Nanobody designs against a four-helix bundle protein

The target, a four-helix bundle protein from the PVC group: MPENSKKYDLEERTFEFARDVRVFVRKLKKDIPNIEDSKQLVRASGSVGANYIEANEALSKKDFIMRIKICRKEAKESVFWLKLISAEDDSSLEKERQRLLQEGI

The starting nanobody, numbered sequentially along its chain: EVKLVESGGGLVQPGGSLRLSCAASGSISSFAAIGWYRQTPGKQRDLVADILNNGGTFYGDSVKGRFTISRDNTKNTVYLQMNSLKPEDTAVYYCYGAFLFDSDYWGQGTQVTVSS

Structure prediction before any mutation:
Amino acid sequence: MPENSKKYDLEERTFEFARDVRVFVRKLKKDIPNIEDSKQLVRASGSVGANYIEANEALSKKDFIMRIKICRKEAKESVFWLKLISAEDDSSLEKERQRLLQEGI
Amino acid sequence: EVKLVESGGGLVQPGGSLRLSCAASGSISSFAAIGWYRQTPGKQRDLVADILNNGGTFYGDSVKGRFTISRDNTKNTVYLQMNSLKPEDTAVYYCYGAFLFDSDYWGQGTQVTVSS
């Protein structure tokens, strides 16, 4: 059962985070704050996975750790933008926002 | 919260072997890297070995070829097999985990003493 498989591939997990952010953003009301905050969220959430791919190519432990710290910075930034975004009174979209918040922390 | 608990340290003669275990309270599949550092008094913690989420490994130069890191994801445990131990391996060994979305975590340490 693919849905029951234990997820332990962080490259896949970071890709799924970025993908799910993009799905979430497409459902948002497009007011000015949500538009601007969504641009930042899409960029930061993609950067988590992109930097993690680079971390996995590191030639030294020091370089690996440096890249992981960048991933953390981008994840914290993603959380910041998610906190600012309004899902208004859409309970299903608000649940997805909370799920994404939990994944990014 | 995440806790890392080391076990398997002790006193061993030169040339002997020990196996260290590090049990994590959460899933080790969430760590970007998990493994061991060691510290002698007055010195910085040095990398001994770690294993990356993707299975890659890093070893310190002084232990390469003698120590082997492995993991069991179903037991949330990482192992350090230490063979051909030398007095220079005497140190406190700390389990270390780096999360992708959180800070680094350290265990409390286990003493390994290699002495005649």

All structures here are computed, and the binding outcomes are predictions drawn from them, not measurements.

1. We begin by swapping S to P at position 27 in CDR1 and L to R at 100 in CDR3. S27 has no steady partner, while L100 packs against the target's Y52 and C71. The variant is predicted to bind far worse and has no reliable pose. Putting a charge into a hydrophobic contact is a plausible cause, though proline could also distort CDR1.

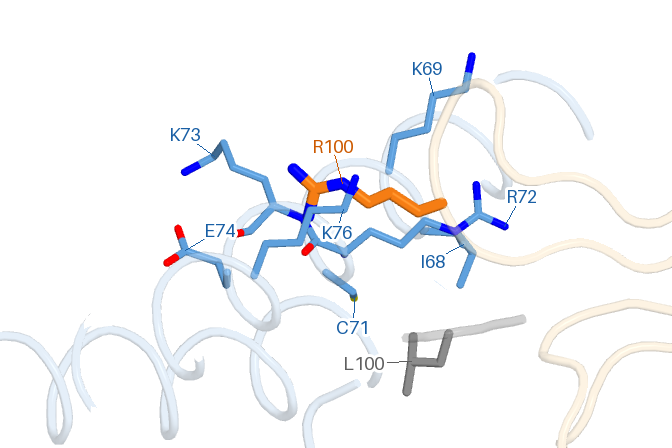
L to R at 100 overlaid on the starting pose, with the old side chain gray, the new one orange and target residues, including C71 and R72, blue. The close-ups each come from a single predicted structure, whose polar contacts are dashed; only those that persist from model to model count as bonds in the text.

2. Again from the starting design, we try S to G at 30, F to R at 31 and D to Y at 104. S30 hydrogen-bonds to the target's R13, F31 grazes its L10, and D104 forms a salt bridge with its R72. The calculation strongly disfavors this set and leaves its placement uncertain. Removing polar partners of target arginines while adding a positive charge may be responsible.

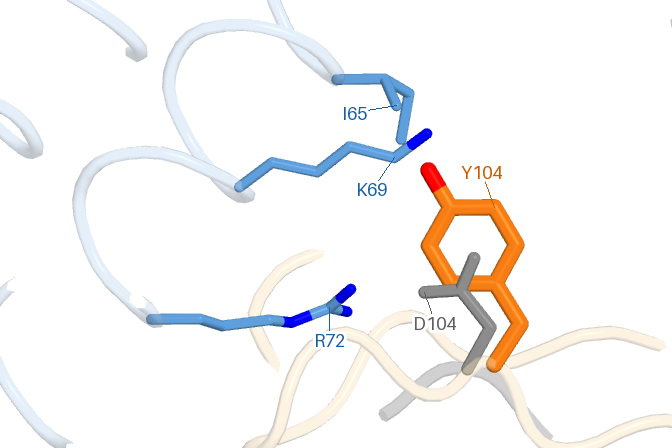
D to Y at 104 overlaid on the starting pose, beside target I65, K69 and R72.

3. The swap is A to L at 98 in CDR3, where alanine only brushes the target's I65 and R72. It is predicted to bind more tightly and becomes the template, the design that subsequent swaps build on. L98 packs against target F64, I65 and I68. Filling space over this hydrophobic helix face apparently outweighs the loss of packing by the binder's S29 and A33.

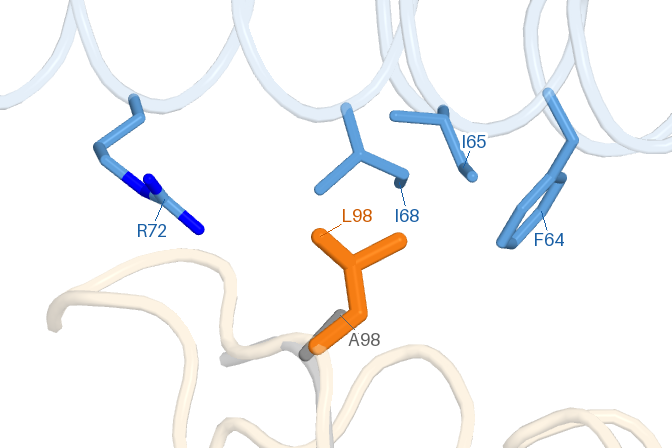
A to L at 98 with target F64, I65, I68 and R72.

4. CDR3 takes F to W at 99, F to R at 101 and D to H at 104. F99 bonds through its backbone to target R72, F101 lies against target V48, A75 and G104, and D104 pairs with target K69 and R72. Predicted binding is much weaker, with no dependable pose. I suspect the charged replacement for F101 and the missing acid, but the effects cannot be separated.

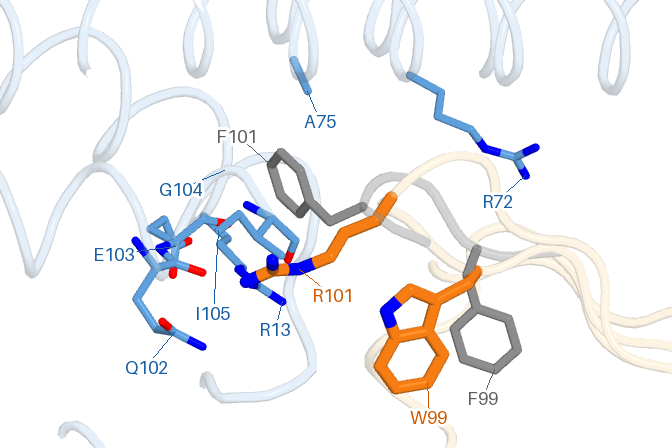
F to R at 101 and F to W at 99 overlaid on the template's pose, near target R13, R72 and A75.

5. This trial combines L to P at 100 with F to V at 101. The leucine touches target L10, Y52 and C71, and the phenylalanine target V48, A75 and G104. The pair comes out far behind in the prediction. P100 keeps L10 and makes a backbone hydrogen bond with R72, while V101 touches A75 and I105. Both side chains seem too short, since Y52, C71 and V48 are now out of reach.

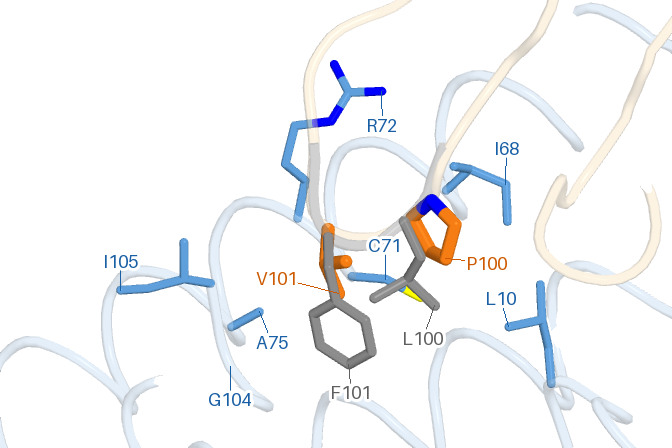
L to P at 100 and F to V at 101 with target L10, C71, A75 and I105.

6. We swap I to Y at 28, S to Q at 30 and S to R at 103. I28 rests on target Y8, S30 now only skims target L10 and R13, and S103 skims target R72. Predicted binding is about the same, so the template stays. Y28 keeps Y8, Q30 leans on R13, and the binder's R103 hardly engages R72. These positions appear to tolerate larger side chains.

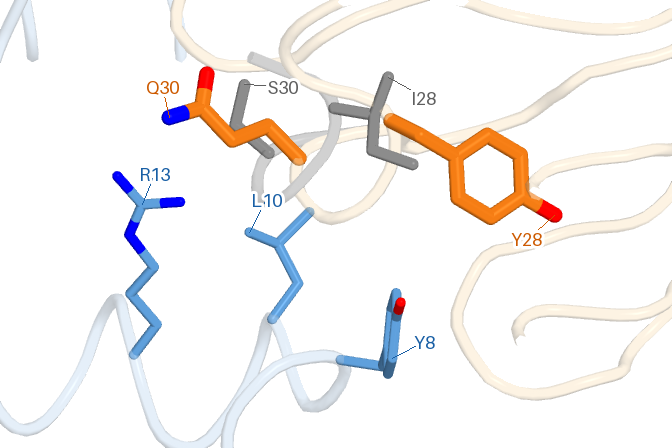
S to Q at 30 and I to Y at 28 with target Y8, L10 and R13.

7. Here D to G at 104 removes the binder's acid that pairs with target K69 and R72. The swap is expected to hurt. Glycine finds no lasting partner, and although some contacts appear elsewhere, the binder's A32 and L98 both come off target F64. The salt bridges probably help seat the binder against this helix.

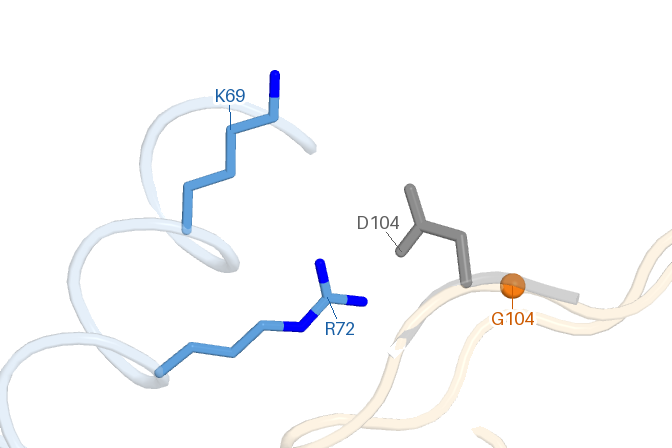
D to G at 104 with target K69 and R72.

8. Nearby we try D to L at 102, a binder residue that hydrogen-bonds to target R72 through its backbone. Predicted binding is essentially unchanged, and the template is retained. Leucine makes the same bond, so the charge here seems dispensable.

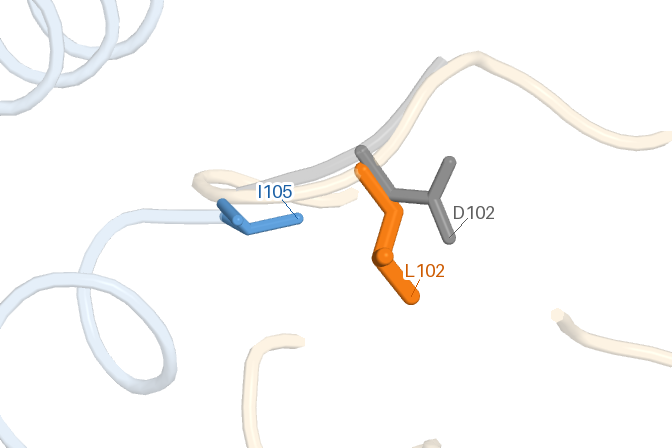
D to L at 102 with target I105.

9. The swaps are F to V at 31 and L to I at 100. In the template, F31 packs on target Y8 and L100 on target L10, Y52 and C71. The calculation favors this pair, which becomes the template. V31 only grazes L10, but I100 keeps leucine's partners and adds I68, while the binder's F101 gains target T14. Isoleucine's branching may fit better between the helices, though the smaller residue at 31 could contribute too.

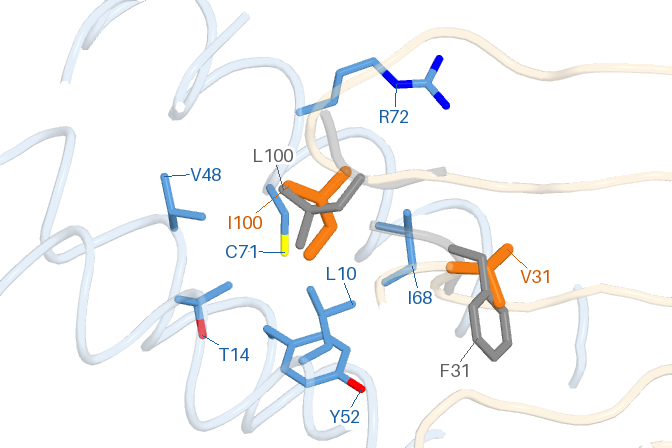
L to I at 100 and F to V at 31 with target L10, T14, Y52, I68 and C71.

10. Now V to F at 31 and I to L at 100 restore the earlier residues, alongside S to G at 103. V31 and S103 lightly touch target L10 and R72, respectively, and I100 sits among target L10, Y52, I68 and C71. The result is predicted to bind far worse. G103 and L100 gain backbone bonds to R72, but L100 loses L10, and F101 loses target R13, T14 and G104. Poorer packing of the CDR3 tip is the likely cost.

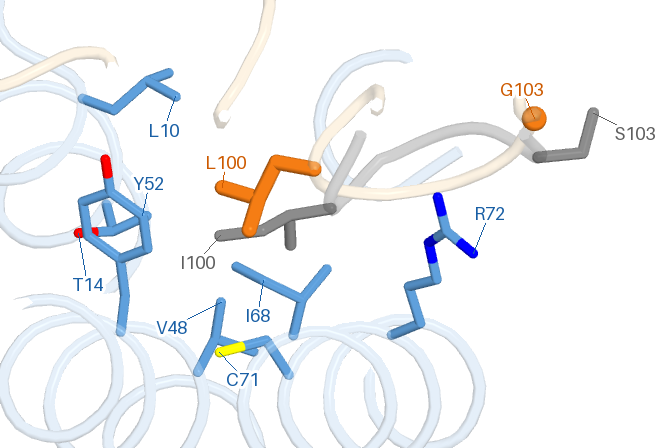
I to L at 100 and S to G at 103 with target L10, Y52, C71 and R72.

11. We swap L to I at 98 and I to T at 100. L98 covers target F64, I65 and I68, and I100 contacts target L10, Y52, I68 and C71. This variant falls well behind in the prediction, with no trustworthy pose. Threonine brings a hydroxyl and less bulk to a largely nonpolar site, and isoleucine branches closer to the backbone than leucine; either might spoil the fit.

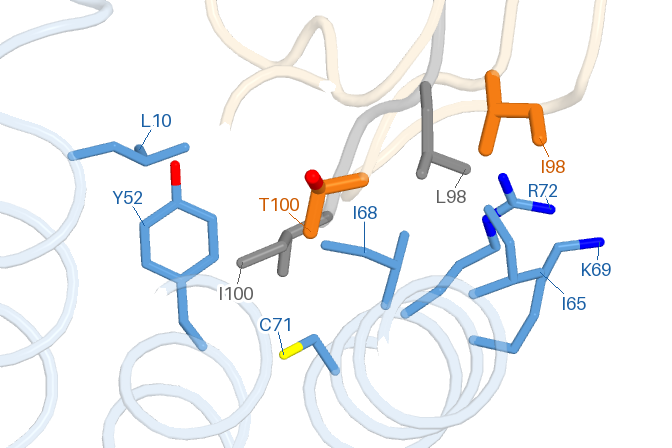
I to T at 100 and L to I at 98 overlaid on the template's pose, near target Y52, I65, I68 and C71.

12. On its own, L to Y at 98 replaces the side chain lying on target F64, I65 and I68. The calculation disfavors it by a wide margin. Y98 touches K61 and I65 but misses F64 and I68. The binder's N53 also loses its bond to target L10, and D104 its bridge to target K69. The ring is probably too long for this space and shifts the binder.

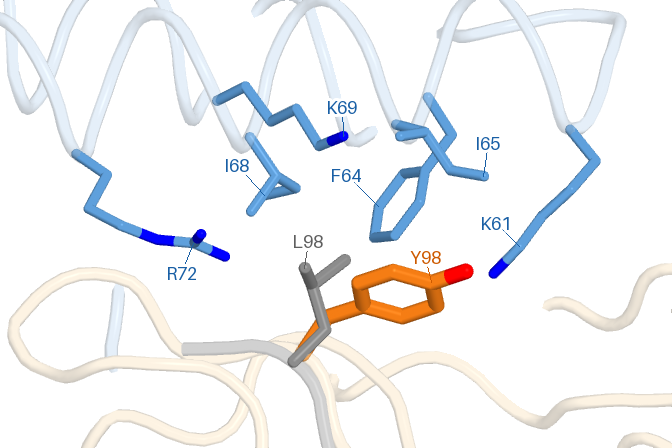
L to Y at 98 with target K61, F64, I65 and I68.

13. In CDR2 we try L to I at 52 and N to S at 53. L52 packs on target F64, while N53 lies against target L10 and hydrogen-bonds to its backbone. The pair is predicted to bind more weakly. I52 keeps F64, but S53 bonds to target Y52 instead of L10, and the binder's F58 and L98 leave F64. Serine may be too short to hold the original backbone contact.

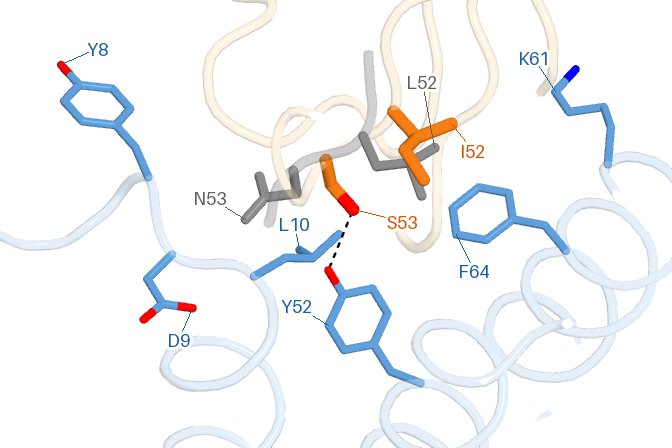
N to S at 53 and L to I at 52 with target L10, Y52 and F64.

14. This trial brings S to K at 30, F to H at 99 and S to G at 103. S30 hydrogen-bonds to target R13, F99 bonds through its backbone to target R72, and S103 makes slight contact with R72. The set is predicted to bind better and becomes the template. Despite the like charge of R13 nearby, K30 packs against it and hydrogen-bonds to the backbone of target Q102, E103 and I105. H99 keeps the bond to R72, and the binder's G103 adds its own. Lysine capping the end of the last helix is an attractive explanation, but no swap is isolated, and G103 was also present in the disfavored trial 10.

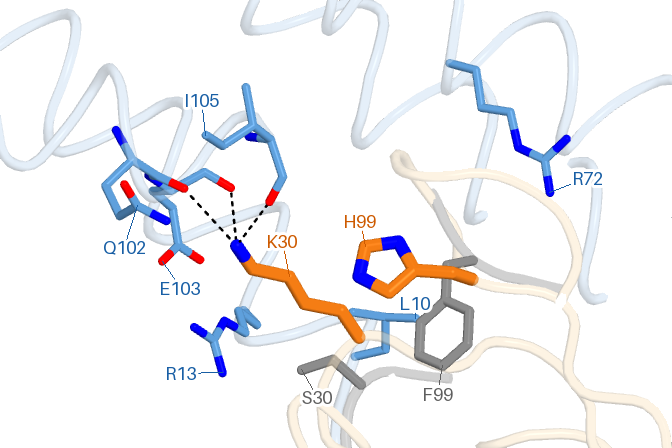
S to K at 30 and F to H at 99 with target R13, R72, Q102, E103 and I105.

15. The swaps are I to L at 28, H to L at 99 and F to L at 101. I28 touches target K7, H99 has its backbone bond to target R72, and F101 packs on target V48, A75, G104 and I105. Together they are expected to hurt badly. L99 keeps its bond, but L28 loses K7, L101 falls short of V48, and K30 lets go of the backbone of target Q102 and E103. The ring at 101 may supply reach that leucine lacks, although CDR1 loosens too.

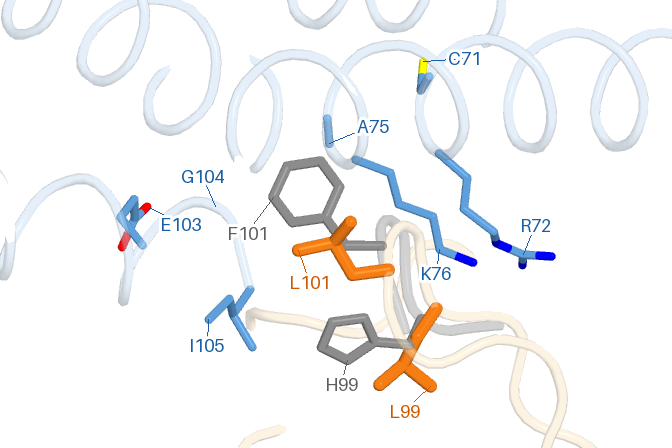
F to L at 101 and H to L at 99 with target R72, A75, G104 and I105.

16. We swap A to Q at 33 and G to Q at 103. A33 is in marginal contact with target K61 and F64, and G103 bonds through its backbone to target R72. The variant comes out behind in the prediction. Q33 hydrogen-bonds to K61 and packs on F64, while Q103 loses the bond to R72. That loss may matter, but the contacts do not clearly explain the result.

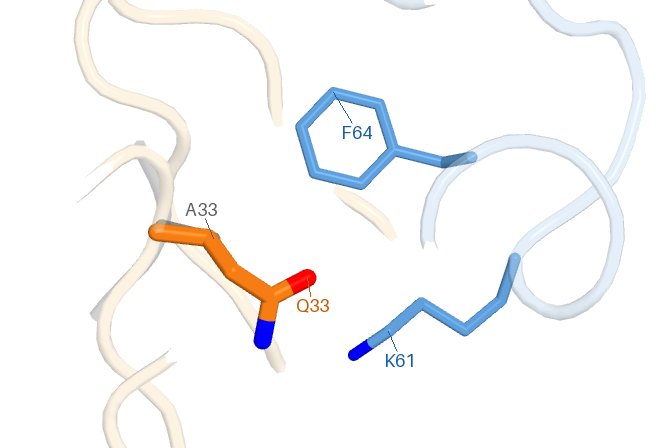
A to Q at 33 with target K61 and F64.

17. The swaps here are A to D at 32 and L to R at 52. Both old residues pack on target F64, and A32 also touches target I68. Predicted binding is far worse, and no convincing pose emerges. Placing charges against this hydrophobic patch probably costs them their water without adequate compensation.

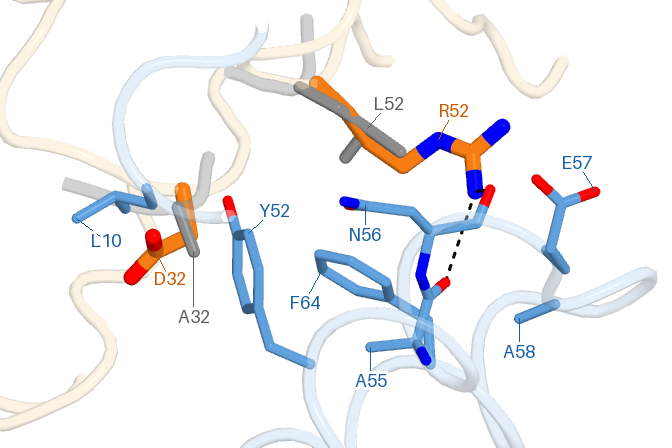
A to D at 32 and L to R at 52 overlaid on the template's pose, near target L10, Y52 and F64.

The best design is the template from trial 14, which carries the swaps of trials 3, 9 and 14. It is predicted to bind far better than the starting nanobody, with a confidently modelled interface.

Its sequence: EVKLVESGGGLVQPGGSLRLSCAASGSISKVAAIGWYRQTPGKQRDLVADILNNGGTFYGDSVKGRFTISRDNTKNTVYLQMNSLKPEDTAVYYCYGLHIFDGDYWGQGTQVTVSS

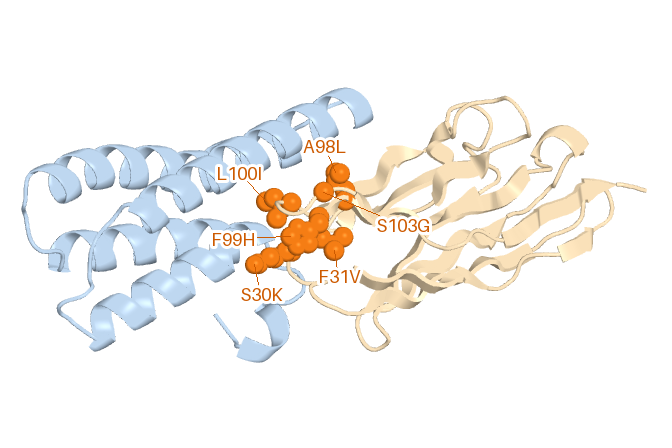
The final complex, with the target pale blue, the binder pale orange and side chains that differ from the start as orange spheres.

The predictions favor a closely fitted hydrophobic core. Leucine at binder position 98 suits target F64 and I68 better than alanine or tyrosine, with A32, L52 and F58 also covering F64. The best designs use isoleucine at 100 against target L10, Y52 and C71, and phenylalanine at 101 to reach target V48, A75 and the chain's end.

Around that core, the calculation favors an acid at binder position 104 and CDR3 backbone bonds facing target R72. The best design also pairs D50 with target K61, holds the backbone of target L10 with N53, and extends K30 to the end of the last helix. Binder position 102 appears more forgiving. The predictions argue against removing the acid at 104 or oversizing 98 and, on the evidence of combined swaps, against shrinking 100 and 101 or putting charges into the hydrophobic core.